The target is a WYL domain-containing protein from Chryseobacterium, possibly a single domain of it. Its site spans a helix, several strands and the adjoining loops, and the binder is an antibody Fv. All structures and binding effects described here are computed, not measured, and may be mistaken.

Target sequence: MHPLQYRLEDFEKLLNKKITIKYKTFSNKIEILEGYLIRVHPTNLGDILPHSITLDLGREQRTVNVFDIETIISDTNI

Starting design: VH: QVQLVQSGGGLVKPGGSLRLSCAASGFTLDTFFDSWIRQAPGKGLEWVSDIFSPTGSTEYADFVKGRLTISRDNVKNSMYLHMNSLRVEDTAVYYCARSDLYIDVWGQGTLVTVSA VL: EIVMTQSPGTLSLSPGETATLSCRASQMVYSFLLAWYQQRRGQAPRLLIYGASKRATDTPDRFRGSGSGTDFILTISRLEPEDFAVYYCQYNDGPPPTFGQGTKLEIK

The predicted pose of the binder on its target:
Amino acid sequence: MHPLQYRLEDFEKLLNKKITIKYKTFSNKIEILEGYLIRVHPTNLGDILPHSITLDLGREQRTVNVFDIETIISDTNI
Amino acid sequence: QVQLVQSGGGLVKPGGSLRLSCAASGFTLDTFFDSWIRQAPGKGLEWVSDIFSPTGSTEYADFVKGRLTISRDNVKNSMYLHMNSLRVEDTAVYYCARSDLYIDVWGQGTLVTVSA
Amino acid sequence: EIVMTQSPGTLSLSPGETATLSCRASQMVYSFLLAWYQQRRGQAPRLLIYGASKRATDTPDRFRGSGSGTDFILTISRLEPEDFAVYYCQYNDGPPPTFGQGTKLEIK
């Protein structure tokens, strides 16, 4: 799935919700993360999509670049 | 009626400790962020700390530097700000607050005065 | 870090007039994460406007929020005595939220 399929509205609906993402790591592996979307980071040049998002996993928080995300899965339909 | 009711403030000397209490009524502290925000006399609003209720994760402003601890008691439907090593510059009204993307419930405020 | 700068610092007007309060972000921000709070003297703040333009419960329709990007405006038409208060904008794309320094609206 192309990462540019998501709109700003999709991230707005997902804030503070539990989501699962598939994303491509720096080492070209696919990882799956499940956590609460607690932060969206806009770019300095525009706000069509967040530059990155932060998930709260409980014991830690993880920040993922939006362009590395292949799929987002949630109970809120996207 | 949804409200946050605060208690526990007062006057302390520098280096002293206090525990601020914030009890929820009309809703449960379990869904979103619960925060502490302070306001020094005549000054603006300043975020201090929050707890993200779904995971229990906490965050703190740099200026508190491990001196303050937020906690939650689900049986009492309350949250607390444990304040240690207090300084004169910590003098402020402290508000507890409930938020999702913005703050929709504020406590009434509790004055903490730190004075020699 | 995003800084929210409010202007003017103090605005002196009479009842019945229209107030225009400005909130400027140091970089582009998302409008749906922008809120306004009213704080009357001796009271806690209360939510006034959320999502830059949506009125909170019990906010009179004389309060209007607008703006996007870096520039946000709160307009208060037909000022009532109870509207003379301090107003704060806030941006929160995740902790920590950032407050503006406030605009005091005082009676002339």
């Amino acid at each position: 799935m192309h990462p540019l399929q998501y709109r700003l509205e999709d991230f707005e609906k997902l804030l503070n919700k539990k989501i699962t993402i598939k994303y491509k790591t720096f080492s070209n592996k696919i990882e799956i993360l499940e956590g609460y979307l607690i932060r969206v980071h806009p770019t300095n040049l525009g706000d069509i999509l967040p530059h990155s998002i932060t998930l709260d996993l409980g014991r830690e928080q993880r920040t993922v670049n939006v362009f590395d995300i292949e799929t987002i899965i949630s109970d809120t339909n996207i | 009626q949804v409200q946050l009711v605060q208690s526990g403030g007062g006057l302390v000397k520098p280096g002293g400790s206090l525990r601020l209490s914030c009890a929820a009524s009309g809703f449960t502290l379990d869904t979103f962020f619960d925060s502490w925000i302070r306001q020094a006399p005549g000054k603006g609003l300043e975020w201090v700390s929050d707890i993200f209720s779904p995971t229990g994760s906490t965050e703190y402003a740099d200026f508190v530097k491990g001196r303050l601890t937020i906690s939650r008691d689900n049986v009492k439907n309350s949250m607390y700000l444990h304040m240690n090593s207090l300084r004169v510059e910590d003098t402020a009204v402290y508000y507890c607050a409930r938020s999702d993307l913005y703050i929709d419930v504020w406590g009434q405020g509790t004055l903490v005065t730190v004075s020699a | 870090e995003i800084v929210m700068t409010q202007s003017p610092g103090t605005l002196s007007l009479s009842p019945g007039e229209t107030a225009t309060l400005s909130c400027r972000a140091s970089q582009m921000v998302y409008s749906f994460l922008l809120a306004w709070y009213q704080q009357r003297r001796g009271q806690a703040p209360r939510l006034l406007i959320y999502g830059a333009s949506k009125r909170a419960t019990d906010t009179p329709d004389r309060f209007r929020g607008s703006g996007s990007g870096t520039d946000f405006i709160l307009t208060i038409s037909r000022l009532e005595p109870e509207d003379f208060a301090v107003y704060y904008c806030q941006y929160n794309d995740g902790p920590p939220p950032t407050f503006g320094q406030g605009t005091k609206l005082e009676i002339k």

Binder residues are marked HC (heavy chain) or LC (light chain), and unmarked residues are the target's. Numbering is sequential along each chain.

Initially, HC Phe33, HC Phe52 and HC Pro54 together cover Asn16, Tyr36 and Ile38. HC Thr55 and HC Ser57 hydrogen-bond to Asp56, and HC Glu59 forms a salt bridge with Arg39. In CDR-H3, HC Asp100 bonds to Asn16 and HC Leu101 rests on Leu15. LC Tyr30 and LC Phe32 meet at Leu8, while the CDR-L3 backbone bonds to Arg39 and Val40.

Step 1 changes LC Tyr30 to Ser, LC Phe32 to Arg and LC Tyr91 to Val. The bottom line is poorer predicted binding. The first two rings cover a largely nonpolar surface including Leu8, Leu15, Val40 and Pro42, and the third grazes Pro42. The variant cannot be placed reliably, so lost hydrophobic packing is only an inferred cause.

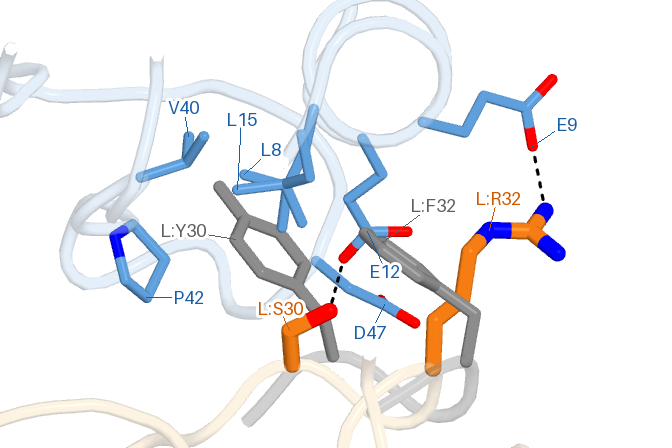
LC Tyr30 to Ser and LC Phe32 to Arg near Leu8, Leu15 and Val40, with old side chains gray, new ones orange and target residues blue. Here and below, any dashes link polar atoms that lie close in one sampled model; the discussion ignores those that don't recur across predictions.

Step 2 changes HC Thr58 to Lys and LC Asp93 to Asn. For this variant, we expect stronger binding than the starting design's. Neither residue at HC 58 holds a contact. LC Asp93 meets Val40 backbone to backbone, whereas LC Asn93 lies against Arg39 and Val40, bonding to the former through its backbone and to the latter's backbone through its side chain. LC Leu33 also gains contact with Leu15. An amide can donate hydrogen bonds as well as accept them, which may help, but neither substitution is tested alone. Both carry forward into the current lead.

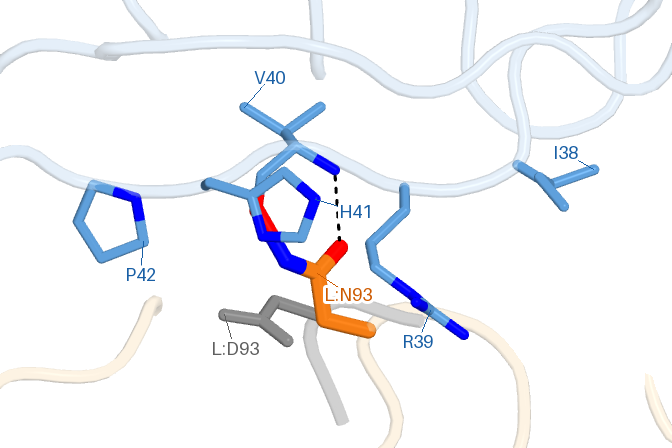
LC Asp93 to Asn beside Arg39 and Val40.

In step 3, changing HC Phe33 to Met, LC Asn93 to Tyr and LC Gly94 to Gln is predicted to make the Fv bind worse. The pose changes: HC 33 leaves Ile38 and only brushes Met1, while the LC pair moves from around Arg39 to Leu4, Tyr6 and Arg7. The bulkier loop may no longer fit against the strand.

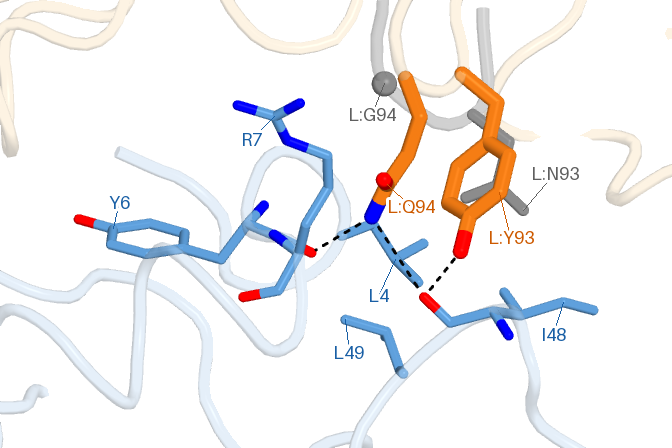
LC Asn93 to Tyr and LC Gly94 to Gln near Leu4, Tyr6 and Arg7, with the old binder overlaid on the new pose.

Step 4 evaluates HC Phe33 to Val and HC Thr55 to Val. This binder is predicted to bind far more weakly than the current lead, and no dependable pose emerges. Valine offers Ile38 less surface than the ring does and lacks the threonine hydroxyl that bonds to Asp56; either loss could matter.

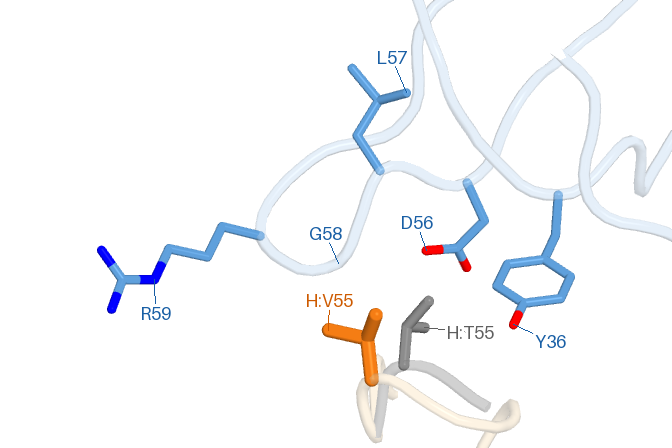
HC Thr55 to Val near Tyr36 and Asp56, overlaid on the earlier pose.

For step 5, HC Phe32 to Tyr with LC Pro97 to Ala, the result is much poorer predicted binding. In the lead, HC Phe32 touches Asn16 and LC Pro97 has no lasting contact. With the variant's placement uncertain, these contacts do not explain so large a loss.

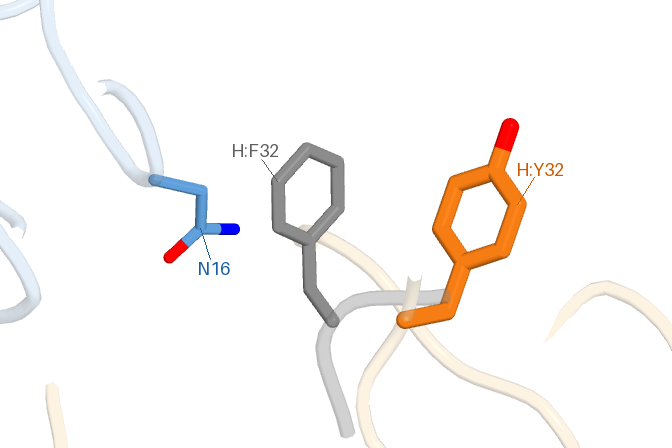
HC Phe32 to Tyr beside Asn16, overlaid on the earlier pose.

Step 6 combines HC Asp100 to Asn, HC Leu101 to Arg and LC Met28 to Leu. We expect binding far weaker than the current lead's. The original residues respectively bond to Asn16, rest on Leu15 and skim Pro42 and Asp47. The variant has no trustworthy pose, and this step alone cannot apportion the loss.

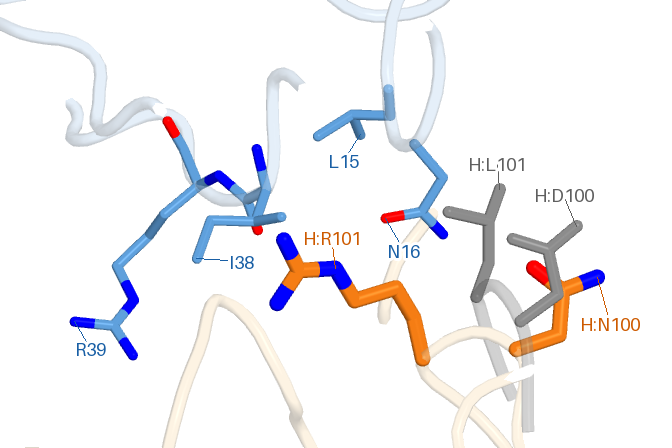
HC Leu101 to Arg and HC Asp100 to Asn near Leu15 and Asn16, overlaid on the earlier pose.

In step 7, HC Ser57 to His and LC Tyr30 to Leu leave modelled binding about the same. Histidine trades bonds to Asp56 and Gly58 for a bond and packing with Gln61. Leucine keeps the contacts with Leu8, Val40 and Pro42, suggesting that this patch needs nonpolar bulk more than a ring. Elsewhere, HC Phe32, LC Phe32 and LC Asn93 lose some packing. The lead is unchanged.

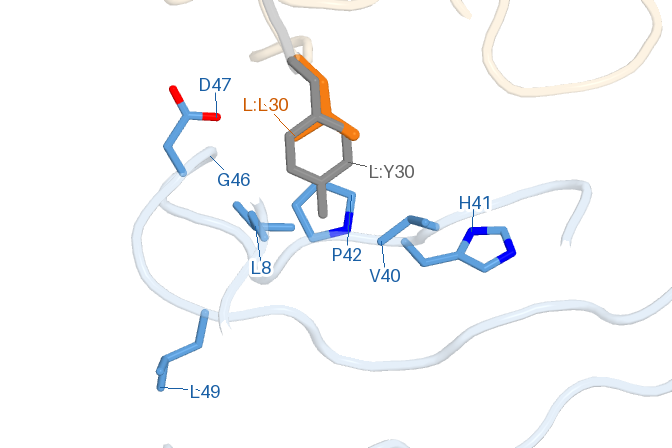
LC Tyr30 to Leu among Leu8, Val40 and Pro42.

Step 8 evaluates HC Phe32 to Tyr, HC Leu101 to Arg and LC Asn92 to Asp. Computed binding is far weaker than the current lead's, with no settled pose. The original HC residues contact Asn16 and Leu15, while LC Asn92 has no steady partner. Both HC substitutions appear in earlier large losses, so either may contribute.

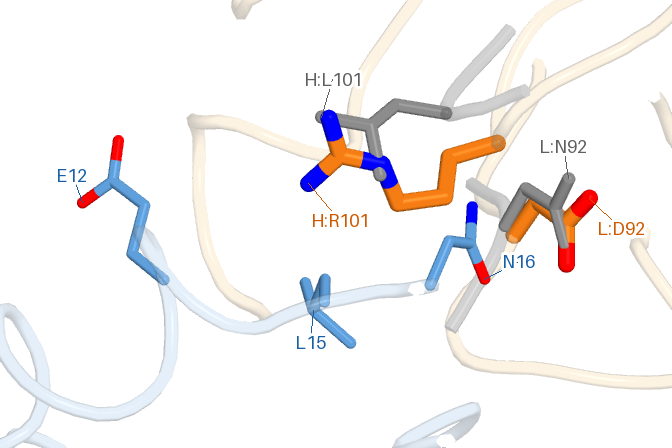
HC Leu101 to Arg and LC Asn92 to Asp with Glu12, Leu15 and Asn16, overlaid on the earlier pose.

The verdict on step 9, HC Phe52 to Pro with LC Asn93 to Gly, is much poorer predicted binding. It removes both a ring lying on Tyr36, Ile38 and Asp56 and the amide that engages Val40. No reliable pose results, and proline and glycine may also alter the loops' shapes.

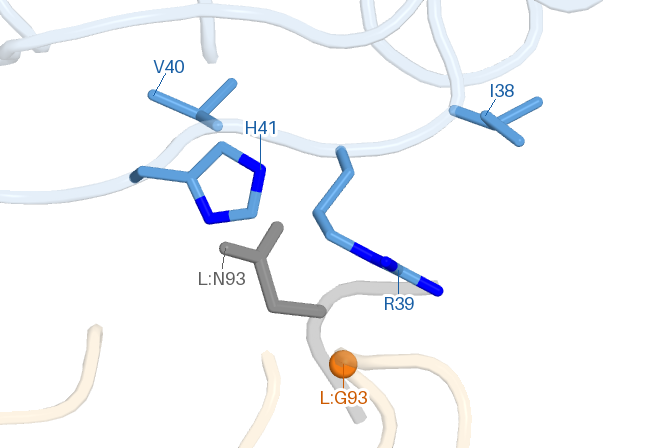
LC Asn93 to Gly beside Arg39 and Val40, overlaid on the earlier pose.

For step 10, HC Phe52 to Ile with LC Phe32 to Tyr, we expect far weaker binding than the current lead's. The new contacts are uncertain. Branched isoleucine may cover Tyr36 and Ile38 less well than a flat ring, and an added hydroxyl may fit badly where LC Phe32 meets Leu8, Glu12 and Leu15.

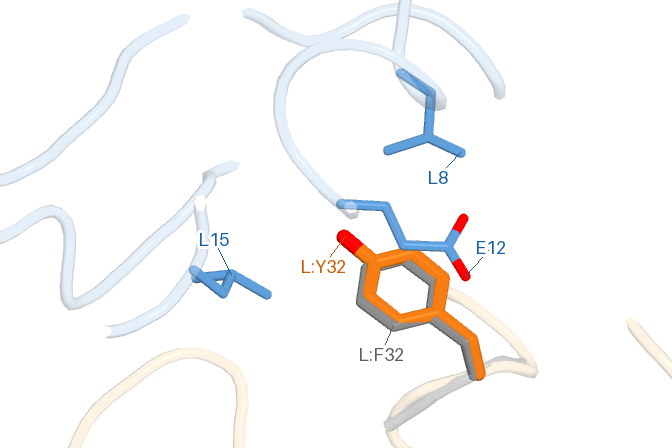
LC Phe32 to Tyr near Leu8, Glu12 and Leu15, overlaid on the earlier pose.

In step 11, HC Phe32 to Tyr and HC Tyr102 to Pro are predicted to make the Fv bind much worse, leaving its position unresolved. HC Tyr102 has no stable target contact, but proline could distort CDR-H3. Tyrosine at HC 32, beside Asn16, again accompanies a large loss, though never in isolation.

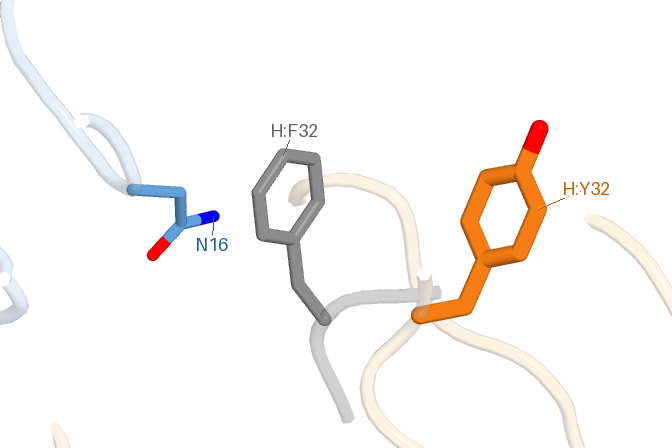
HC Phe32 to Tyr next to Asn16, overlaid on the earlier pose.

Step 12 evaluates HC Ser57 to Arg and HC Asp100 to Glu. This binder is modelled to bind more weakly than the current lead. The bonds to Asp56, Gly58 and Asn16 disappear, neither new residue finds a steady partner, and HC Phe52 leaves Asp56 as the pose shifts. Longer side chains may overshoot these close polar contacts.

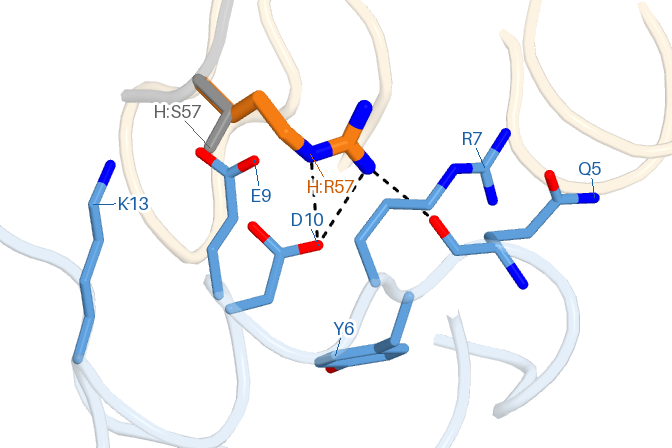
HC Ser57 to Arg with Arg7, Glu9 and Asp10, the old binder overlaid on the new pose.

For step 13, HC Phe33 to Tyr with HC Ser57 to Asn, the result is much poorer predicted binding. The variant cannot be positioned with confidence. A hydroxyl may be unwelcome where the ring meets Ile38, or asparagine may fail to reproduce serine's bonds to Asp56 and Gly58.

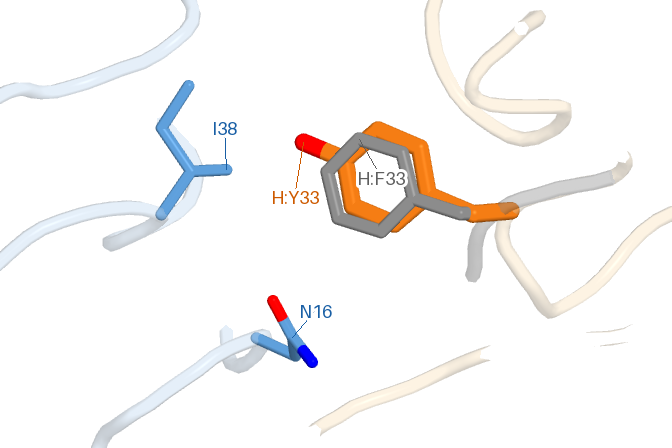
HC Phe33 to Tyr near Asn16 and Ile38, overlaid on the earlier pose.

For step 14, HC Asp100 to Asn with LC Met28 to Leu, we expect stronger binding than the current lead's. HC Asn100 keeps the side-chain bond to Asn16 and adds one from its backbone, although HC Phe32 loses contact there. LC Leu28, like methionine, only skims the loop around Pro42. Their contributions are not separated, and both enter the lead. This variant is step 6 without HC Arg101, which ties that large loss to the arginine.

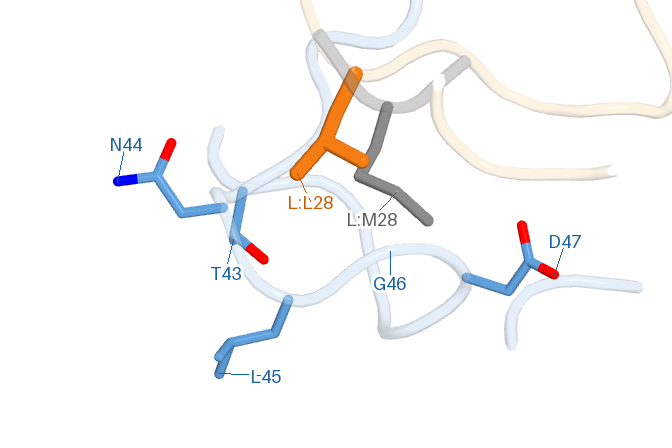
LC Met28 to Leu beside Thr43, Asn44 and Gly46.

In step 15, HC Asp34 to Met and HC Leu101 to Arg are predicted to make the Fv bind much worse, with no credible pose. HC Asp34 has no persistent contact, whereas HC Leu101 rests on Leu15. Arginine is again the likely cause, though the methionine may contribute.

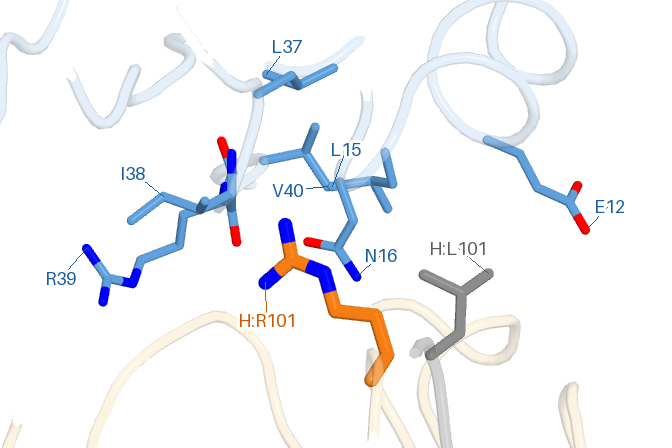
HC Leu101 to Arg near Glu12, Leu15 and Ile38, overlaid on the earlier pose.

Step 16 evaluates HC Lys58 to Thr, HC Leu101 to Lys and LC Leu28 to Met. This binder is predicted to bind more strongly than the current lead. HC Lys101 keeps the packing on Leu15 and adds a hydrogen bond to the Glu12 backbone. Its slender chain may fit where arginine's broad guanidinium does not, despite their shared charge. The restored LC Met28 settles against Asn44 and Gly46, while HC 58 still holds no contact. Asn16 loses its contacts with HC Phe52 and the HC Asn100 backbone. All three substitutions are kept, with none isolated.

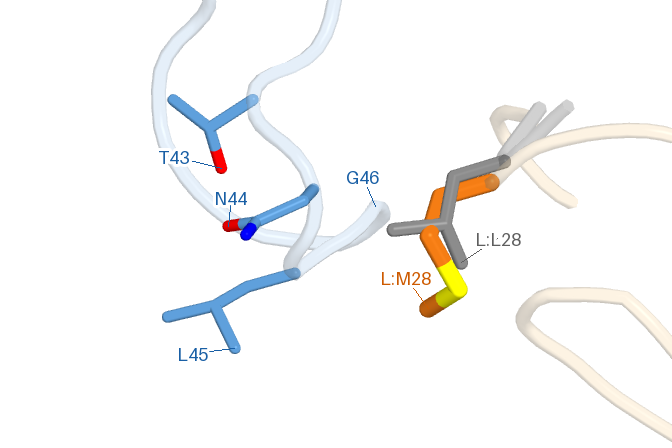
LC Leu28 to Met beside Asn44 and Gly46.

The step 16 design is the best overall, differing from the start by HC Asp100 to Asn, HC Leu101 to Lys and LC Asp93 to Asn. Its predicted binding is far better than the start's, and its interface is modelled with moderate confidence.

Final design: VH: QVQLVQSGGGLVKPGGSLRLSCAASGFTLDTFFDSWIRQAPGKGLEWVSDIFSPTGSTEYADFVKGRLTISRDNVKNSMYLHMNSLRVEDTAVYYCARSNKYIDVWGQGTLVTVSA VL: EIVMTQSPGTLSLSPGETATLSCRASQMVYSFLLAWYQQRRGQAPRLLIYGASKRATDTPDRFRGSGSGTDFILTISRLEPEDFAVYYCQYNNGPPPTFGQGTKLEIK

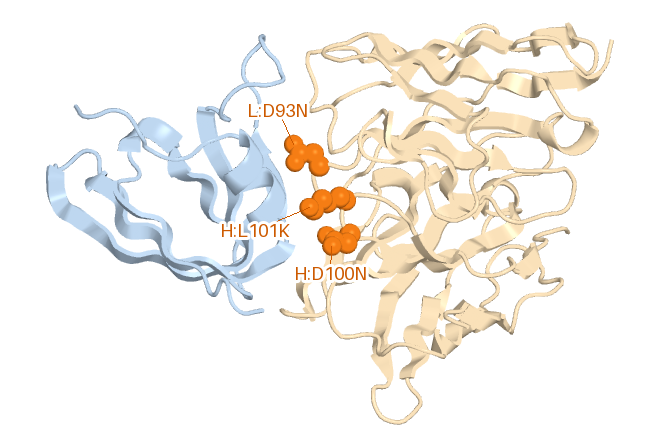
The final complex, with the target pale blue, the binder pale orange and side chains that differ from the start as orange spheres.

The predictions favor nonpolar cover of two patches: phenylalanines at HC 33 and HC 52 over the Tyr36 and Ile38 surface, and LC Phe32 with LC Tyr30 over Leu8, Val40 and Pro42. Leucine appears tolerable at LC 30. Around these, they favor compact hydrogen-bonding groups: hydroxyls at HC 55 and HC 57 for Asp56, and asparagines at HC 100 for Asn16 and at LC 93 for the Val40 backbone. At HC 101 they favor a chain that lies on Leu15, with lysine also reaching Glu12.

Arginine at HC 101 is the clearest thing to avoid. On less direct evidence, from combined substitutions, the predictions also disfavor replacing the interface phenylalanines, even with tyrosine, putting long charged side chains at HC 57 and HC 100, and introducing proline into the HC loops.